An aspartate at the start of a helix sits in the middle of this binding site, with glutamates on one side and a hydrophobic patch on the other. The target is a Bet v I/Major latex protein domain-containing protein from Asteraceae, and the binder is a nanobody. Every structure and outcome here is computed, with no affinity measurement behind it.

Target: MALSGKLIGYAEISKKGDVFHDLFRHNPHEIVAIAPNKIIEAVNEENHMAVFKVIGGDLVEELYKSFTIILHVEQKGDGQVATWTFEFEKPNVSVPYPTSMMDYLCDLVKDLDAHGSTN

Starting nanobody: EVQLVESGGGVVQPGGSLRLSCAASGSTISNTTLAWYRQAPGKQRELVALILPRGVIFSADSVKGRFTISRVNAKDTVYLQMNSLRPEDTALYYCYMRKWEGDDSEHYWGQGTLVTVSS

In silico complex, binder last:
Amino acid sequence: MALSGKLIGYAEISKKGDVFHDLFRHNPHEIVAIAPNKIIEAVNEENHMAVFKVIGGDLVEELYKSFTIILHVEQKGDGQVATWTFEFEKPNVSVPYPTSMMDYLCDLVKDLDAHGSTN
Amino acid sequence: EVQLVESGGGVVQPGGSLRLSCAASGSTISNTTLAWYRQAPGKQRELVALILPRGVIFSADSVKGRFTISRVNAKDTVYLQMNSLRPEDTALYYCYMRKWEGDDSEHYWGQGTLVTVSS
């Protein structure tokens, strides 16, 4: 039985500014791909959404049958919220949910918020 | 020639601890994916833990919270700290390395180190 999974993580951002493009510049392909062209990217600049379909590298060659990462940054009150969504298919039940990768990406947002602008 | 040499296996009582080491020679482990796999008698080889070049970790649910993979790039060594060992952890443990060269990769396996957890 193929095992489809979804994991959603949130990171609150207290600062204002163009957090979407800060996160996009440090996007997740640096943590899952070692060689160029391992991710197909689609960006919706108007909605501050980016979709990263992983097409090669360790994540889909060693761990998962398929893996897609969705970033959405939206205003919430006086701040912003970054939402990471993983959609994936496990080859078997022994392969874990990618919680460590979610933690890494949420920590990236917290690092950007704590250190101010990375520009 | 690239070689992976495991060490640290042995016989231990349930609840005990072991630390497995895998030293790479003929290559640095920078820009590599490292993992520990195990194979118990009569079973298929299964992933225990995997660590990506940037340090993101994936651990099988059966060992999560008990086993920790780590890497020390300066020593070209990957480790598996195994705590709270159970008889079902008895297996031959293999070190695995995937080394990236641009879009291509090479796969390397160690010979294995035996872990026996006996009551």

Numbering is sequential along each chain, not by an antibody scheme. The aspartate is target Asp58, initially met by binder Thr33 in CDR1, Leu52 in CDR2, and Arg98 and Trp100 in CDR3. CDR2 also covers the hydrophobic patch. All substitutions are in the binder, each variant being built on the running best.

Take Val56 to Pro, Tyr96 to Arg and Trp100 to Tyr. Val56 lies against target Ser100, Met101 and Tyr104; Tyr96 hydrogen-bonds to target Glu62; Trp100 covers target Ile34 and Gly57 and hydrogen-bonds to Asp58. Which binds more strongly, variant or start?

Result: The variant is predicted stronger and becomes the running best. Arg96 forms a salt bridge with target Asp58, Pro56 reaches target Ile34, and Tyr100 meets target Pro36 while keeping the hydrogen bond. The new charge pair plausibly helps, though no substitution is isolated.

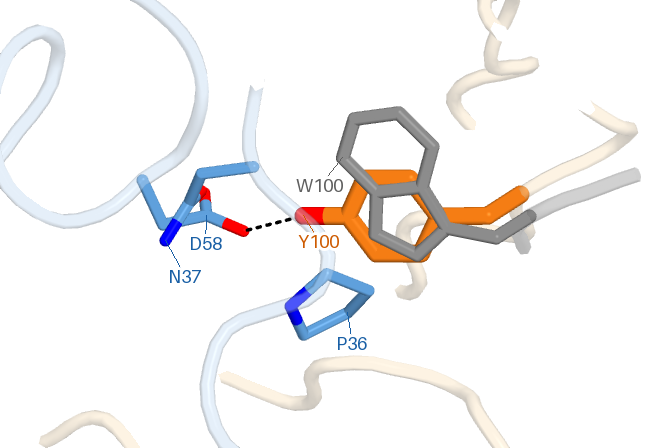
Trp100 to Tyr near target Pro36, Asn37 and Asp58, with the old binder laid onto the new pose (old side chain gray, new orange, target blue). The close-ups each come from a single predicted structure, whose polar contacts are dashed; the description keeps to bonds found in a majority of the models.

Thr33 touches and hydrogen-bonds to target Asp58, while Gly55 in CDR2 grazes target Ser100. Is binding worse or better with Thr33 to Ser and Gly55 to Asp?

Result: Better, as predicted by the computation, and both carry forward. Ser33 keeps the hydrogen bond, Asp55 finds no lasting partner, and Tyr100 loses its bond to target Asp58. These contacts do not explain the gain.

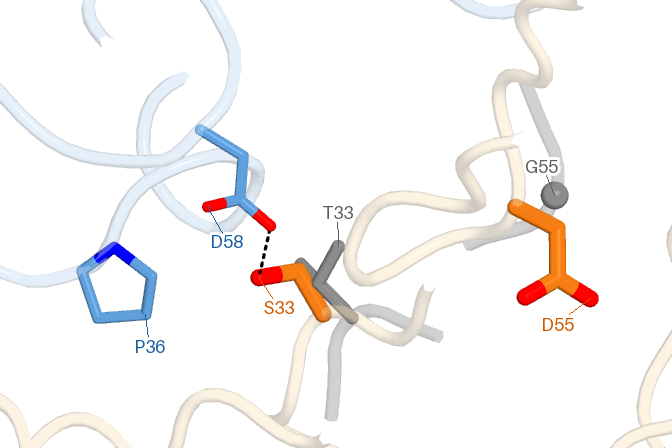
Thr33 to Ser and Gly55 to Asp, with target Pro36 and Asp58.

In CDR3, Asp104 only brushes target Lys38, and Ser105 has no regular contact. How should Asp104 to Gln with Ser105 to Gln rank against the running best?

Result: Level in predicted binding, so neither is kept. Gln105 rests on target Lys38 and hydrogen-bonds to target Glu61 and the Gly57 backbone. Such polar bonds may merely replace bonds to water.

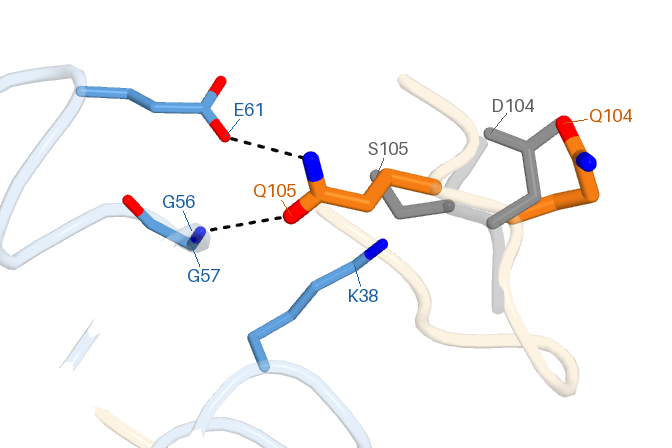
Asp104 to Gln and Ser105 to Gln, with target Lys38, Gly56, Gly57 and Glu61.

Leu52 sits at the fringe of target Ile34, Asp58, Leu59 and Met101, and Pro56 presses on target Met101 and Tyr104. Does Leu52 to Trp with Pro56 to Ala improve binding?

Result: No, predicted binding is far worse. Trp52 contacts all those neighbours, but Ala56 loses target Met101, and binder Phe58 leaves target Leu59 and Tyr64. The bulky indole may disturb the surrounding packing.

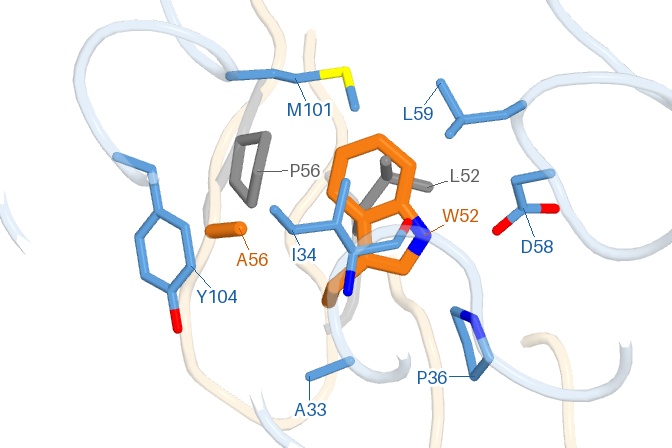
Leu52 to Trp and Pro56 to Ala, with target Ala33, Ile34, Asp58, Leu59, Met101 and Tyr104.

In CDR2, the Ile57 backbone hydrogen-bonds to target Ser100, and Phe58 nestles among target Leu59, Leu63, Tyr64, Pro96, Pro98 and Met101. Do Ile57 to Asn and Phe58 to Val give the target a stronger partner?

Result: No, a weaker one is predicted. The backbone bond survives, but Val58 reaches only target Leu63 and Pro96. Valine is probably too small for the space the phenyl ring fits.

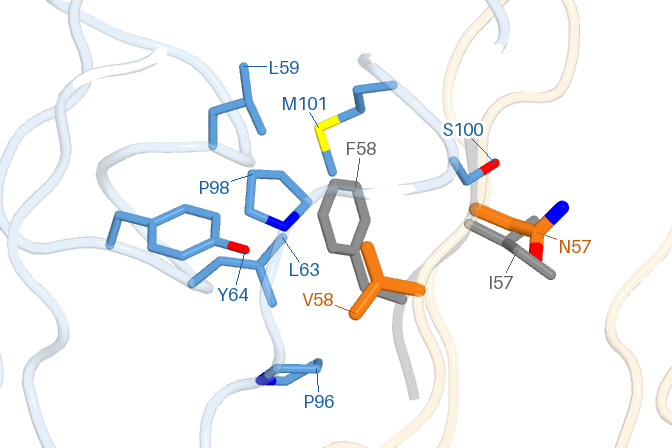
Ile57 to Asn and Phe58 to Val, with target Leu59, Leu63, Tyr64, Pro96, Pro98, Ser100 and Met101.

Consider Asn31 to Thr, Pro56 to Ala and Arg98 to Lys. Asn31 in CDR1 has no steady partner, Pro56 covers target Met101 and Tyr104, and Arg98 touches target Gly57 and forms salt bridges with Asp58 and Glu61. Would this variant lose grip?

Result: Yes, its predicted grip loosens greatly. Thr31 stays unengaged, Lys98 keeps the salt bridges but leaves target Gly57, and Ala56 loses target Tyr104. Proline's rigidity or arginine's flat tip may be missed.

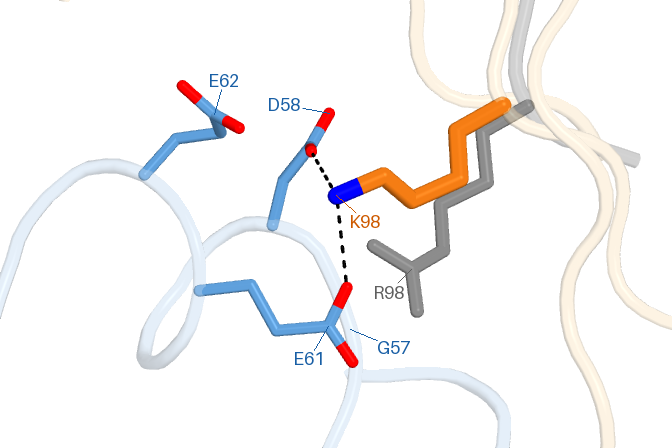
Arg98 to Lys, with target Gly57, Asp58, Glu61 and Glu62.

Now pair Arg98 to Lys, beside those same acids, with Arg54 to Ile. Arg54, in CDR2, forms a salt bridge with target Glu30 and leans on target Ala33 and Tyr104. Which binds more strongly, variant or running best?

Result: The running best, by a wide predicted margin. Ile54 keeps the packing but cannot pair with target Glu30, and Lys98 again keeps its bridges. The lost charge pair is a likely cost, although lysine may contribute.

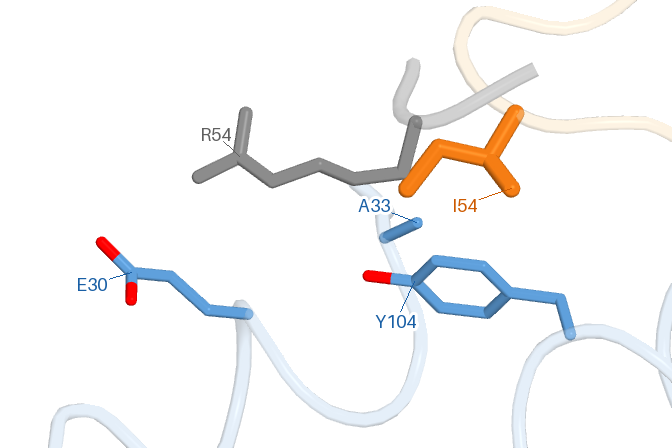
Arg54 to Ile, with target Glu30, Ala33 and Tyr104.

Leu50, in CDR2, touches target Asp58 and Leu63, Arg54 pairs with target Glu30, and Asp104 skims target Lys38. Is binding worse or better with Leu50 to Phe, Arg54 to Ser and Asp104 to Trp?

Result: Much worse, as modelled. Phe50 adds target Glu62, Trp104 has no stable contact, and Ser54 retains only target Tyr104. The missing salt bridge is again a suspect.

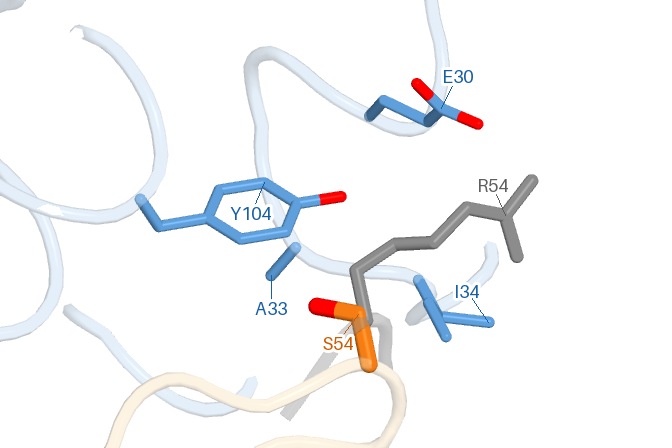
Arg54 to Ser, with target Glu30, Ala33, Ile34 and Tyr104.

Ile57 holds target Ser100 through its backbone, and Tyr100 lies across target Pro36, Lys38 and Gly57. Where should Ile57 to Glu with Tyr100 to Thr rank?

Result: Level in predicted binding, so the running best stays. Glu57 preserves the backbone bond, while Thr100 just brushes target Pro36 and Lys38. The ring seems dispensable here, unless the glutamate offsets its loss.

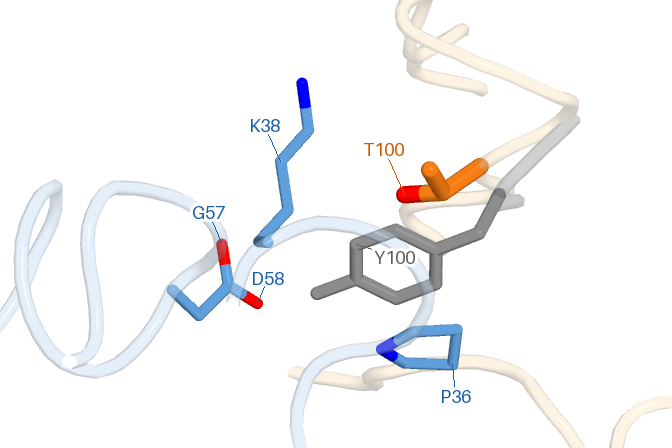
Tyr100 to Thr, with target Pro36, Lys38, Gly57 and Asp58.

Pro53, in CDR2, rests on target Ile34, Arg98 bridges target Asp58 and Glu61, and Asp104 grazes target Lys38. Do Pro53 to Leu, Arg98 to His and Asp104 to Tyr improve binding?

Result: No, computed binding falls sharply. Leu53 loses target Ile34, His98 hydrogen-bonds to target Asp58 but misses Glu61, and Tyr104 finds no partner. Histidine may be too short, and removing proline may loosen CDR2.

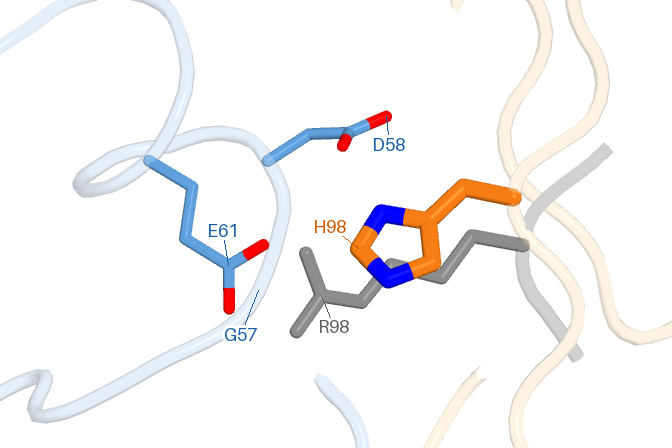
Arg98 to His, with target Gly57, Asp58 and Glu61.

Leu52 lies loosely between target Asp58 and the hydrophobic patch, where Pro56 meets target Met101 and Tyr104. Would Leu52 to Asp and Pro56 to Leu make a stronger partner?

Result: No, a far weaker one is expected. Asp52 puts negative charge beside target Asp58, whose salt bridge with Arg96 gives way to one with target Glu62. Leu56 loses target Met101. Repulsion probably compounds poorer packing.

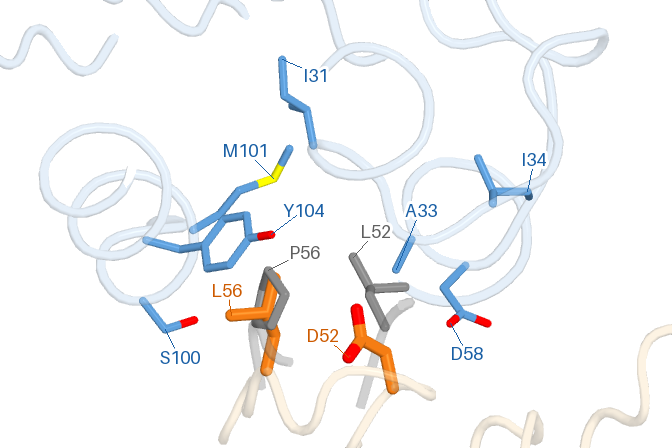
Leu52 to Asp and Pro56 to Leu, with target Ile34, Asp58, Met101 and Tyr104.

Ser33 hydrogen-bonds to target Asp58, and Arg54 pairs with target Glu30. Would the binder lose grip with Ser33 to Lys and Arg54 to Phe?

Result: Yes, the predicted loss is large. No reliable pose emerges, so the new contacts are unknown. Lysine may be too long for serine's place, and phenylalanine cannot form a salt bridge.

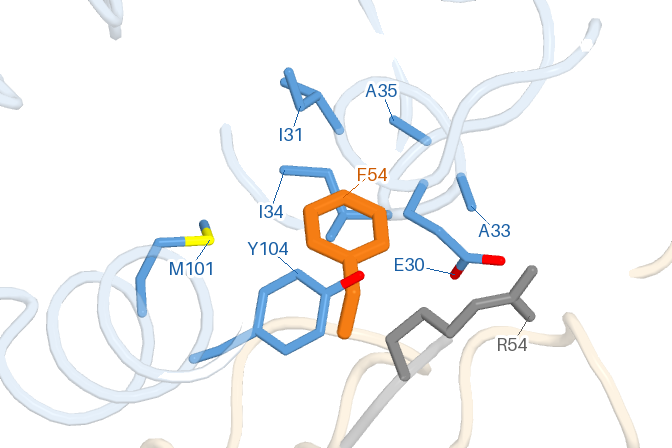
Arg54 to Phe, laid onto the earlier design's pose, with target Glu30, Ala33, Ile34 and Tyr104.

Try Leu50 to Phe, Phe58 to Trp and Asp104 to Leu. Leu50 touches target Asp58 and Leu63, Phe58 fills the hydrophobic patch, and Asp104 skims target Lys38. Which design binds more strongly?

Result: The running best is predicted far stronger. Phe50 keeps leucine's partners and Leu104 grazes target Asn37, but Trp58 loses target Leu59, Pro98 and Met101. Valine lost these too, suggesting that shape matters more than bulk.

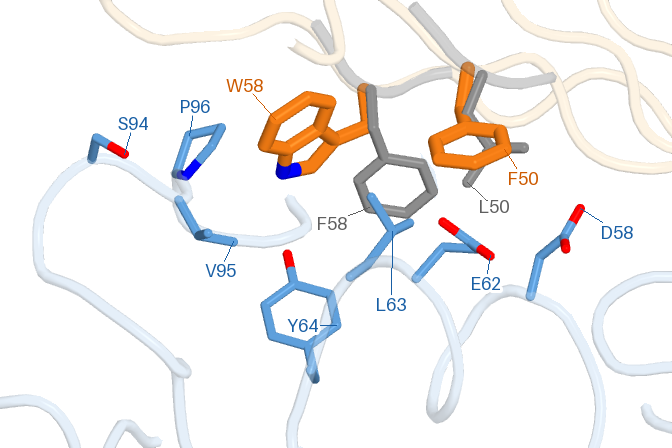
Leu50 to Phe and Phe58 to Trp, with target Asp58, Glu62, Leu63, Tyr64 and Pro96.

In CDR3, Arg98 touches target Gly57 and bridges Asp58 and Glu61, while Asp103 makes a backbone hydrogen bond to target Lys38. Is binding worse or better with Arg98 to Tyr and Asp103 to Ser?

Result: Better in the prediction, making this the running best. Tyr98 lies along target Gly57, Asp58 and Glu61, hydrogen-bonding to Glu61 and the Gly57 backbone; Ser103 has no steady contact. A long, flat side chain with a polar tip may matter more here than charge, which would fit lysine and histidine too.

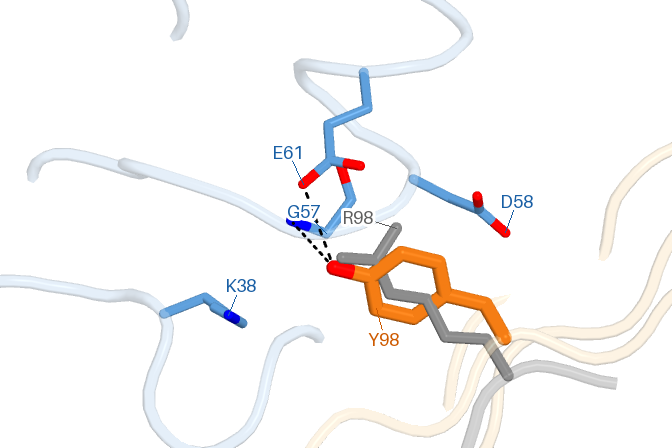
Arg98 to Tyr, with target Lys38, Gly57, Asp58 and Glu61.

Ser33 hydrogen-bonds to target Asp58, Tyr100 covers target Ala35, Pro36, Lys38 and Gly57, and Glu106 in CDR3 pairs with target Lys38 near Glu61. How should Ser33 to Ala, Tyr100 to Thr and Glu106 to Asp rank together?

Result: Far below the running best in predicted binding, and without a trustworthy pose. Since Thr100 was tolerated earlier, the lost serine hydroxyl or the shortened acid seems the likelier cause.

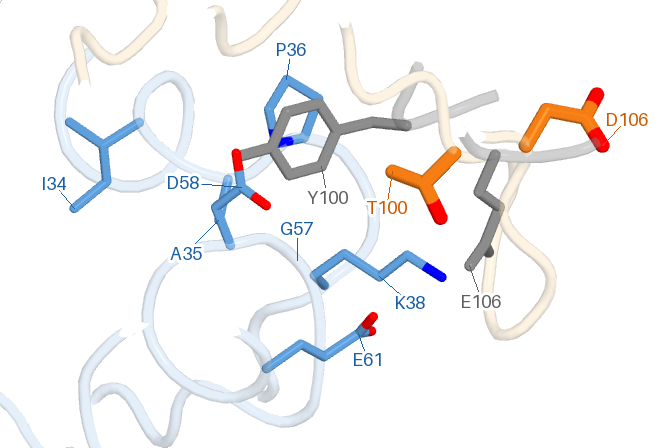
Tyr100 to Thr and Glu106 to Asp, laid onto the earlier design's pose, with target Ala35, Pro36, Lys38, Gly57 and Glu61.

Arg54 still pairs with target Glu30, and Tyr98 hydrogen-bonds to target Gly57 and Glu61. Does Arg54 to Gly with Tyr98 to Arg improve binding?

Result: No, modelled binding is much worse. Arg98 recovers its salt bridges, but Gly54 only grazes target Tyr104. The reversal may undo the earlier gain, with the loss of Arg54 probably costing more.

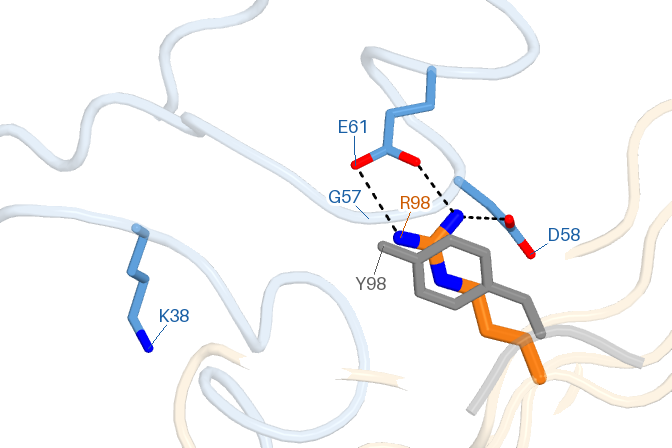
Tyr98 to Arg, with target Lys38, Gly57, Asp58 and Glu61.

The overall best carries Thr33 to Ser, Gly55 to Asp, Val56 to Pro, Tyr96 to Arg, Arg98 to Tyr, Trp100 to Tyr and Asp103 to Ser. It is predicted to bind far better than the start, through a confidently modelled interface.

Final nanobody: EVQLVESGGGVVQPGGSLRLSCAASGSTISNTSLAWYRQAPGKQRELVALILPRDPIFSADSVKGRFTISRVNAKDTVYLQMNSLRPEDTALYYCRMYKYEGSDSEHYWGQGTLVTVSS

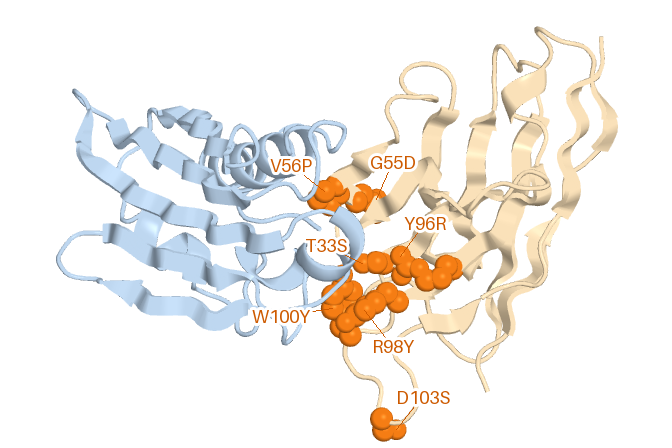
The whole final complex, target pale blue and binder pale orange, with side chains that differ from the start as orange spheres.

So what does this target want? Around target Asp58, the predictions favor a small hydroxyl at binder position 33, arginine at 96 and tyrosine at 98. In CDR2 they favor Arg54 against target Glu30, prolines at 53 and 56, and Phe58 in the hydrophobic patch. Binder Tyr100 and Glu106 engage target Lys38, while binder positions 57 and 105 look more tolerant.

The predictions disfavor an acid or a bulky ring at binder position 52, valine or tryptophan at 58, lysine or histidine at 98, and every tested replacement of Arg54 or Pro56. Because substitutions always come in groups, each preference remains an inference.